Fitting a minibinder to the helical face of a DUF3759 protein

This site poses the problem of covering a greasy surface with a charged rim. The target, a DUF3759 domain-containing protein from Trebonia kvetii, presents leucines, alanines and aromatic rings bordered by glutamate, lysine and arginine, and a binder has to accommodate both kinds of chemistry. All structures and binding effects described here are computed, not measured.

The target sequence is MLASPWCPHTGATRFLLLSRYGARAQWIKFGPMGLFSHHHARDAYDQVYGGGRPPHEVTHELLAGAAAFEAMRMYEHHRERQGIPEHHELAKELLAGFAAAEIEKHFENNRYGHLNHRDARRLAEQQAEYLWQERHGR

The 72-residue starting binder, our first baseline, is MDELKEIIKKAFKSINPKFAKKVIKYLEKAEKKKNPKVKEAIKKLKKFRKNGPSDYEAFKEIFLIVLDIMSD

A model of the two together, with the target as the first chain:
């Protein structure tokens, strides 16, 4: 009845369940914790890495989405050359770790002093795992 | 293998220390299975250590190496 349109391969997004599209302006909360789908993470990537948004206007969600998308880009380039990793859970965790490393890189330049470093990193890890699950159904 | 663990711990220390343990554990398992890419990883990362790559560059290379080993 309300199978998630984002995960046709499995039931991994059943927690989207039903339900929650209240009348308010929702942040992107249809995934757990306001996570971006692939298309929105790509837009976030373009805004942050492509220079489409001034750093002081960047939110935790935008920075995390951009970082996770870059990590996914690196993974996809590897997959095209070498094939699918045999250990899906570790690959997902490594992707999350790479997203966190991207956040660390962004904070080195002190451009994001208005953001909480730990929150951005944690969200990027979650965002990367969400993109992984969206792509691989887990 | 001890050399690779040390390189990984240093590279992950300031960036993402919680994944260092998982990566090391996986590489130990791959070494027990005699995966030849583990030796290649050690050689590649020793060259990086001599030149003193940034923590981010070392992390990125380790990430790609581990993915490569996992695709065996």
């Amino acid at each position: 009845m309300l199978a998630s349109p984002w995960c046709p391969h499995t039931g991994a997004t059943r927690f989207l369940l039903l339900s929650r599209y209240g009348a308010r302006a929702q942040w992107i909360k249809f995934g757990p914790m306001g996570l971006f789908s692939h298309h929105h993470a790509r837009d976030a990537y373009d805004q942050v890495y492509g220079g489409g948004r001034p750093p002081h206007e960047v939110t935790h969600e935008l920075l995390a989405g951009a970082a996770a998308f870059e990590a996914m880009r690196m993974y996809e380039h590897h997959r095209e050359r070498q094939g699918i990793p045999e250990h899906h859970e570790l690959a997902k965790e490594l992707l999350a770790g790479f997203a966190a490393a991207e956040i660390e890189k962004h904070f080195e330049n002190n451009r994001y002093g208005h953001l909480n470093h730990r929150d951005a990193r944690r969200l990027a890890e979650q965002q990367a795992e969400y993109l992984w699950q969206e792509r691989h159904g887990r | 293998m001890d050399e690779l663990k040390e390189i990984i711990k240093k590279a992950f220390k300031s960036i993402n220390p919680k994944f260092a343990k998982k990566v090391i554990k996986y590489l130990e398992k791959a070494e027990k299975k005699k995966n030849p890419k583990v030796k290649e990883a050690i050689k590649k990362l020793k060259k990086f250590r001599k030149n003193g790559p940034s923590d981010y560059e070392a992390f990125k290379e380790i990430f790609l190496i581990v993915l490569d080993i996992m695709s065996d």

The first design changes binder Asn16 to Ser, Tyr26 to Phe and Tyr56 to His. Asn16 grazes the target, Tyr26 rests on target Leu90, and Tyr56 lies against target Phe98 and Lys105 while hydrogen-bonding to Glu102. The trio is predicted to be tolerated, without gain, and the baseline stands. Phe26 keeps Leu90 and His56 meets Ala101 and Lys105, while binder Lys60 pairs with Glu102, perhaps replacing the lost bond.

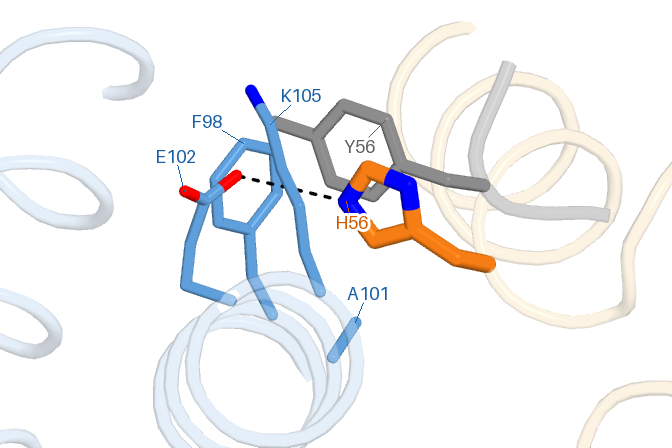
Tyr56 to His near Phe98, Ala101, Glu102 and Lys105, with the old side chain gray, the new one orange and target residues blue. The close-ups each come from a single predicted structure, whose polar contacts are dashed; only those that persist from model to model count as bonds in the text.

Binder Ser71, which leans on target Gln82 from the end of helix 4, becomes Ala. The change is predicted to be neutral and is not kept. Alanine makes the same contact, so the hydroxyl seems dispensable here.

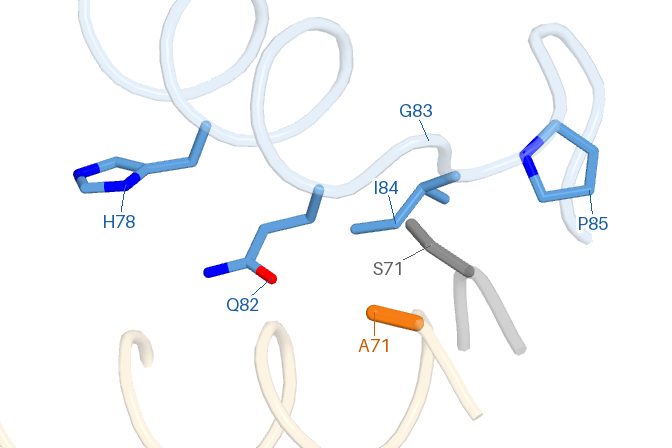
Ser71 to Ala beside target His78, Gln82 and Gly83.

One turn back, binder Leu67 sits against the rings of target Tyr75 and His78. Changing it to Ala is predicted to destabilize the complex. No reliable binding mode emerges, probably because a methyl group cannot fill the space leucine occupies.

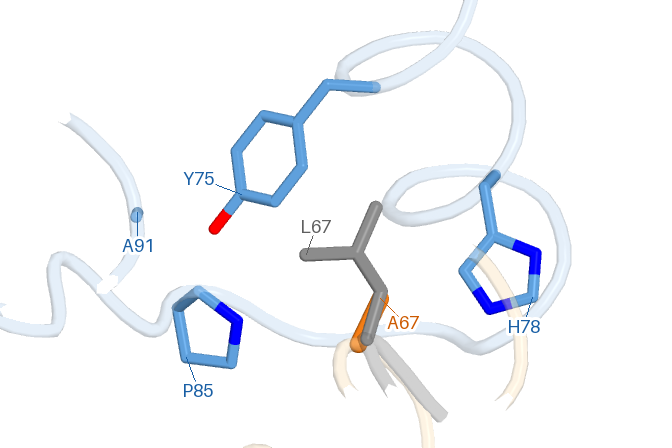
Leu67 to Ala among target Tyr75, His78, Pro85 and Ala91.

The next design changes binder Tyr56 to Ile, removing the ring that meets target Phe98, Glu102 and Lys105. This is predicted to be tolerated but no better, so the baseline holds. Isoleucine contacts target Glu104, Lys105 and Glu108, and binder Lys60 again takes up Glu102, suggesting that this edge can rearrange.

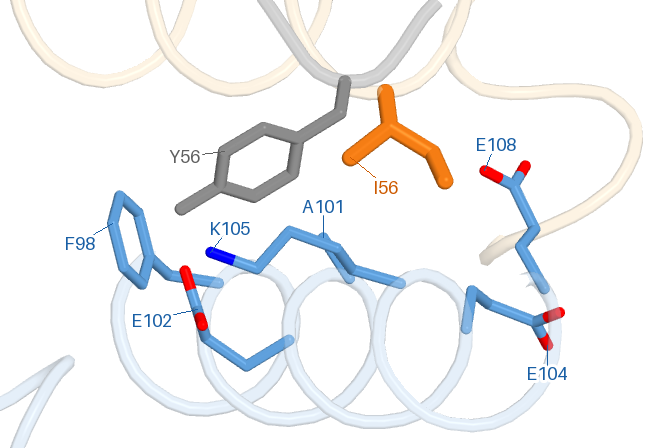
Tyr56 to Ile near target Phe98, Glu102, Glu104, Lys105 and Glu108.

Changing binder Leu67 to Lys puts a long, charged side chain in place of the contact with target Tyr75 and His78. The effect is predicted to be damaging, and the binder's placement becomes uncertain. Taken with alanine, this suggests the position needs bulk that is also nonpolar.

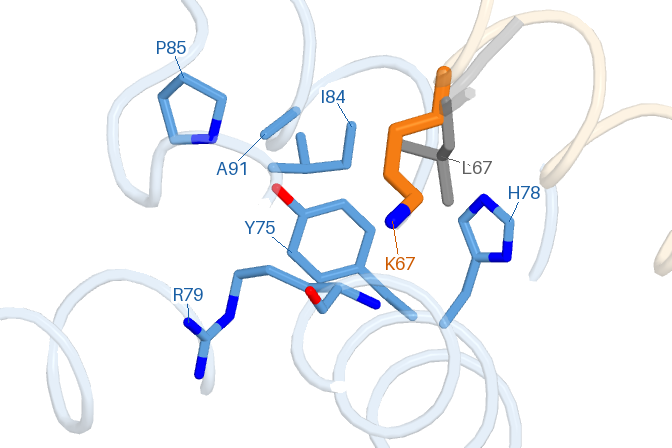
Leu67 to Lys among target Tyr75, His78, Arg79 and Ile84.

Three binder changes come together: Lys22 to Ala, Tyr56 to His and Ala58 to Leu. Lys22 forms a salt bridge with target Glu93, Tyr56 bonds to Glu102, and Ala58 has no steady target partner. The combination is predicted to stabilize the complex and becomes the baseline. Ala22 touches target Leu90 and Leu94, His56 retains Lys105, and Leu58 stays off the interface. Binder Lys25 and Tyr26 add contacts with those leucines, so helix 2 may sit differently, but no single change can take the credit.

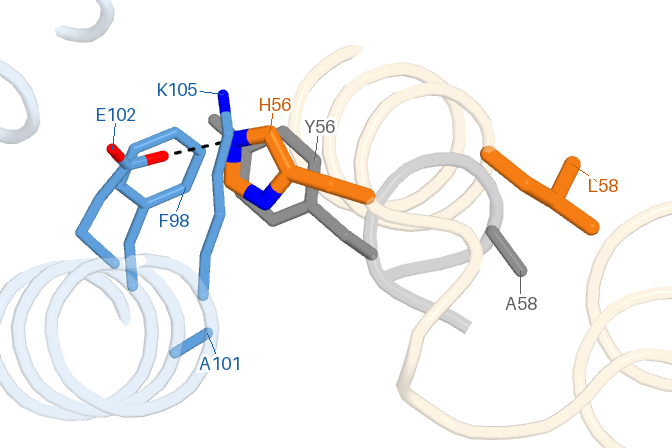
Tyr56 to His and Ala58 to Leu, with target Phe98, Ala101, Glu102 and Lys105.

On this baseline, binder Lys25 goes to Phe, Ser54 to Ala and Val66 to Tyr. Lys25 touches target Leu90, Ser54 brushes Glu108, and Val66 fits against Leu94. The set is predicted to be severely damaging, leaving no credible arrangement of the two chains. Tyrosine might crowd Leu94, though the three effects cannot be separated.

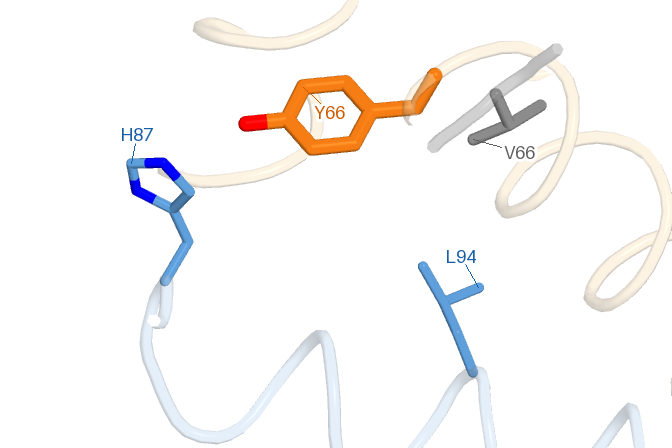
Val66 to Tyr near target His87 and Leu94.

Along binder helix 4, Lys60 changes to Arg, Leu67 to Asn and Asp68 to Gly. Lys60 lies on target Phe98, Leu67 on Tyr75, His78 and Ile84, and Asp68 hydrogen-bonds to His78. Together they are predicted to destabilize the complex greatly, with no dependable structure to inspect. Losing Leu67 is a likely contributor, given the earlier designs, and glycine may also weaken the helix.

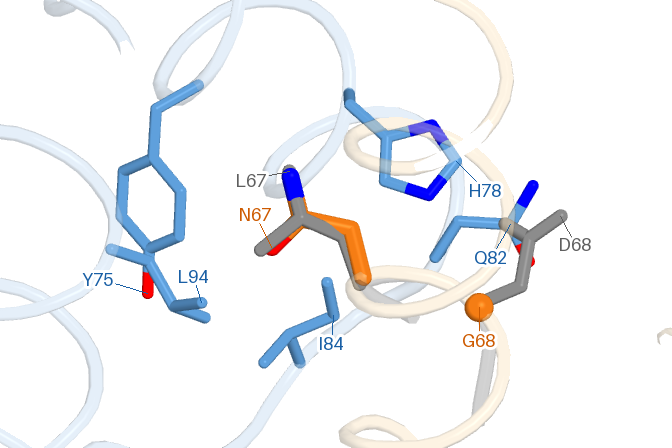
Leu67 to Asn and Asp68 to Gly near target Tyr75, His78, Gln82 and Ile84.

Binder Asn16, a loop residue now touching target Gly97 and bonding to Glu125, goes to Ser on its own. This is predicted to be advantageous and is carried forward. Serine keeps the hydrogen bond, while binder Phe63 gains target Leu95 and Met70 gains Leu90. The smaller residue may let the helices settle, although it brought no net gain as part of the first design.

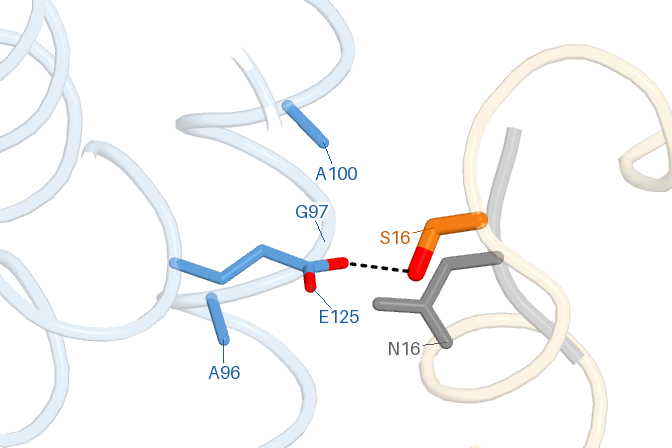
Asn16 to Ser near target Ala96, Gly97, Ala100 and Glu125.

The next design changes binder Ile15 to Val, Tyr26 to Met and His56 to Asn. Ile15 covers target Ala100, Ala101 and Glu104, Tyr26 meets His88 and Leu90, and His56 touches Lys105 and bonds to Glu108. A large destabilization is predicted. Val15 loses Ala101, Met26 keeps both partners, and Asn56 bonds to Glu102 instead. These modest shifts do not account well for so large a loss.

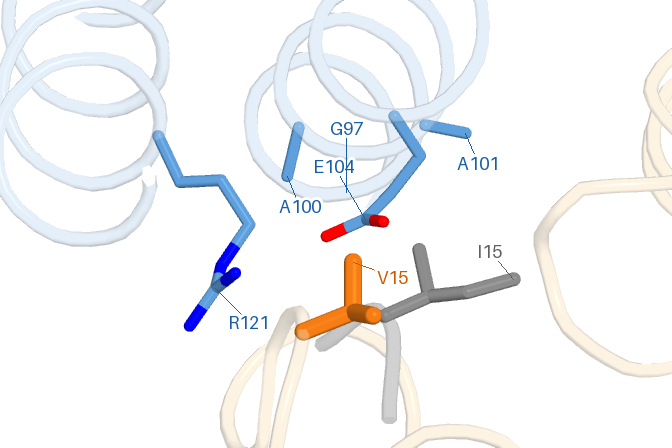
Ile15 to Val near target Gly97, Ala100, Ala101 and Glu104.

Binder Phe19, lying over target Leu94 and Gly97, becomes Leu. The prediction is that this stabilizes the complex, and it joins the baseline. Leu19 contacts target Glu93 and Leu94, while binder Phe12 reaches Leu94 and Ile15 reaches Gly97. Removing the ring seems to let its neighbours close in, outweighing lost polar links to target Glu125 and Glu129.

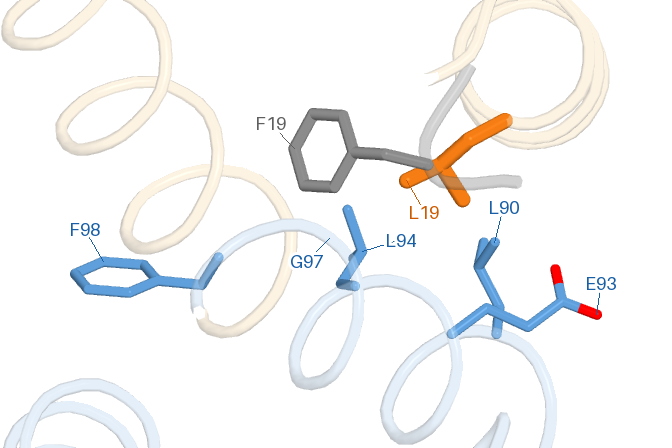
Phe19 to Leu near target Glu93, Leu94, Gly97 and Phe98.

Binder Lys60 now lies along target Phe98 and forms a salt bridge with Glu102. Changing it to Met is predicted to be highly damaging, and the model no longer places the binder reliably. Methionine offers a similar nonpolar stalk, so the missing charge is the likely cause.

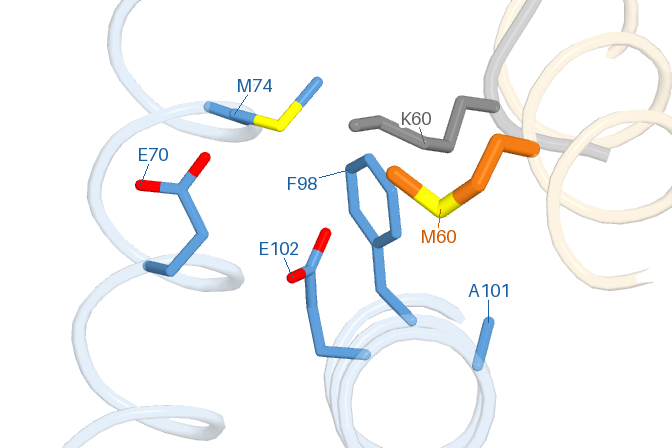
Lys60 to Met near target Met74, Phe98, Ala101 and Glu102.

Binder Ser14, whose backbone hydrogen-bonds to target Arg121, changes to Asp. This is predicted to destabilize the complex sharply. The backbone bond survives, but far away binder Tyr26 and Met70 lose contacts with the target loop from Pro85 to His87. Local contacts do not explain why.

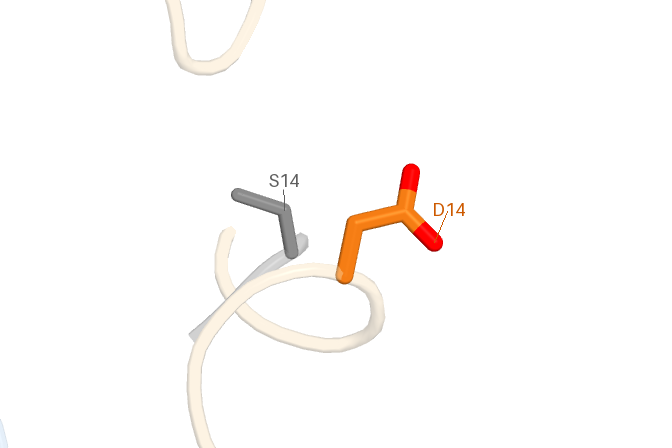
Ser14 to Asp, with no target residue near enough to be drawn.

Binder Ala22, by now only skimming target Leu90, returns to Lys. The reversal is predicted to be advantageous and enters the baseline. Lysine restores the salt bridge to target Glu93, the likely source of the gain, while binder His56 switches its hydrogen bond from Glu102 to Glu108. The earlier three-change design may therefore have gained despite Ala22.

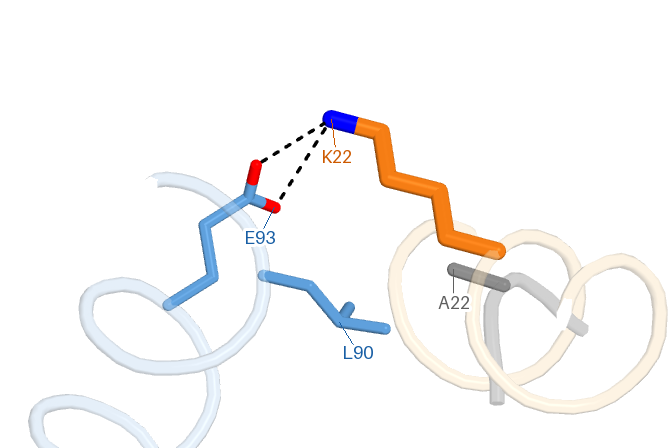
Ala22 to Lys beside target Leu90 and Glu93.

Binder Leu64, resting on target Met74, becomes Asp. The change is predicted to be damaging. Aspartate forms a salt bridge with target Arg81 but gives up Met74, and an exposed ion pair apparently does not repay the lost nonpolar contact.

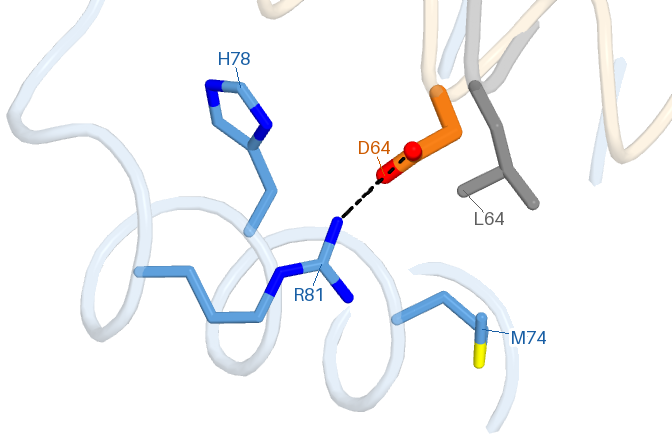
Leu64 to Asp near target Met74, His78 and Arg81.

Binder Lys21 has no consistent target contact and is changed to Gln. Glutamine is predicted to be tolerated, with no benefit, and is not kept. It too stays clear of the target, which probably explains the indifference.

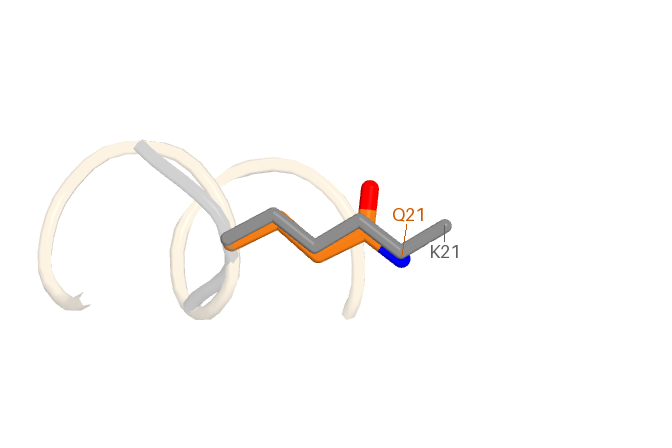
Lys21 to Gln, with no target residue within drawing range.

Binder Lys60, against target Phe98 and Ala101 and paired with Glu102, now goes to Arg alone. Destabilization is predicted. Arginine keeps Glu102 and adds a bridge to target Glu70, but approaches the like-charged Arg73 and leaves Ala101. Alongside methionine, this suggests that both lysine's charge and its slim shape matter.

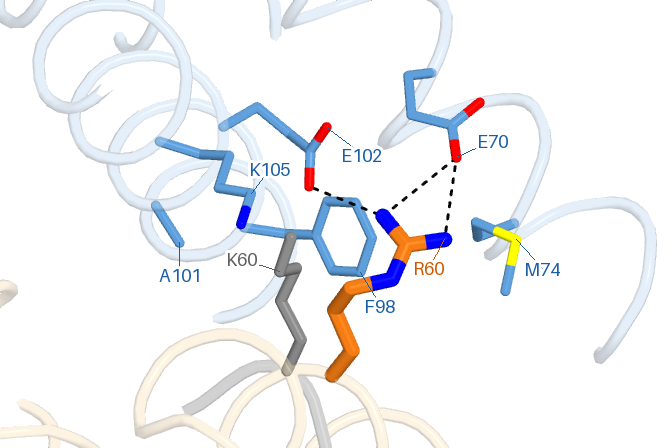
Lys60 to Arg near target Glu70, Phe98, Ala101 and Glu102.

Another design changes binder Ile15 to Val, Lys39 to Ala and His56 to Tyr. Ile15 spans target Gly97, Ala100 and Ala101, Lys39 is off the interface, and His56 bonds to Glu108. The combination is predicted to be damaging. Val15 loses Ala100, Ala39 remains uninvolved, and Tyr56 bonds to Glu102 as binder Lys60 loses its bridge there. Competition for that glutamate is plausible, but the shorter valine could also contribute.

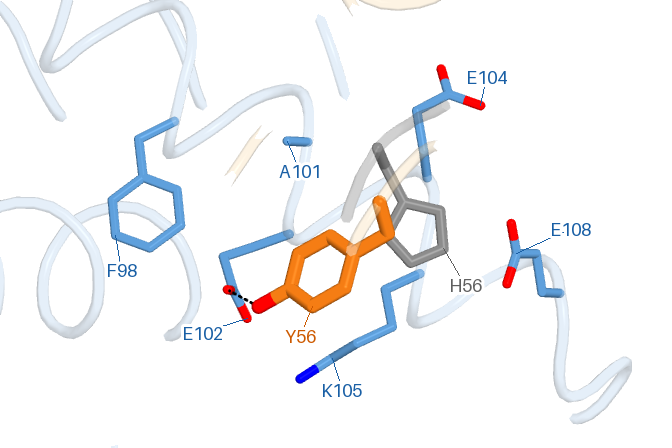
His56 to Tyr near target Ala101, Glu102, Lys105 and Glu108.

The best design is thus the baseline with Lys22 restored. It differs from the start by Asn16 to Ser, Phe19 to Leu, Tyr56 to His and Ala58 to Leu, and is predicted to form a far more stable complex, with a confidently modelled interface.

Its sequence is MDELKEIIKKAFKSISPKLAKKVIKYLEKAEKKKNPKVKEAIKKLKKFRKNGPSDHELFKEIFLIVLDIMSD

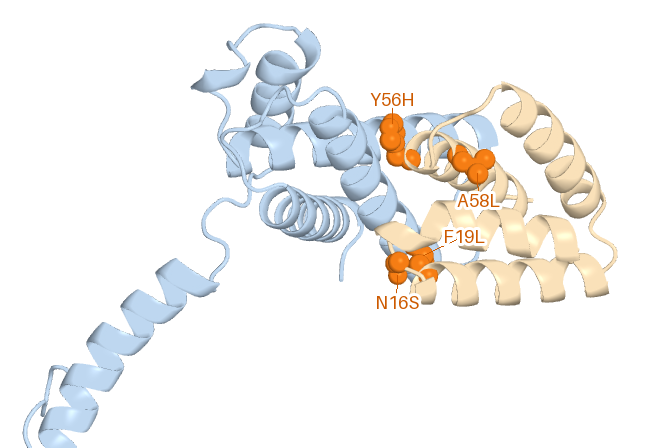
The whole final complex, target pale blue and binder pale orange, with side chains that differ from the start as orange spheres.

The predictions favor a continuous nonpolar cover for this target. Binder Phe12, Leu19, Phe63 and Val66 gather around target Leu94, Ile15 and Phe59 lie over Gly97 and Ala101, and Tyr26 and Met70 meet Leu90 and the adjoining loop, though most of these are not tested singly. The clearer preferences are for leucine at binder position 67 against target Tyr75 and His78, a nonpolar residue at 64 against Met74, and leucine over phenylalanine at 19.

At the rim, they favor binder Lys22 for target Glu93, Lys60 for Glu102, and serines at 14 and 16. Position 56 is more permissive, with histidine reaching Glu108 and leaving Glu102 to Lys60. They argue against shrinking or charging position 67, putting aspartate at 14 or 64, and replacing Lys60 with methionine or arginine. Valine at 15 and tyrosine at 66 are suspect, but appear only alongside other changes.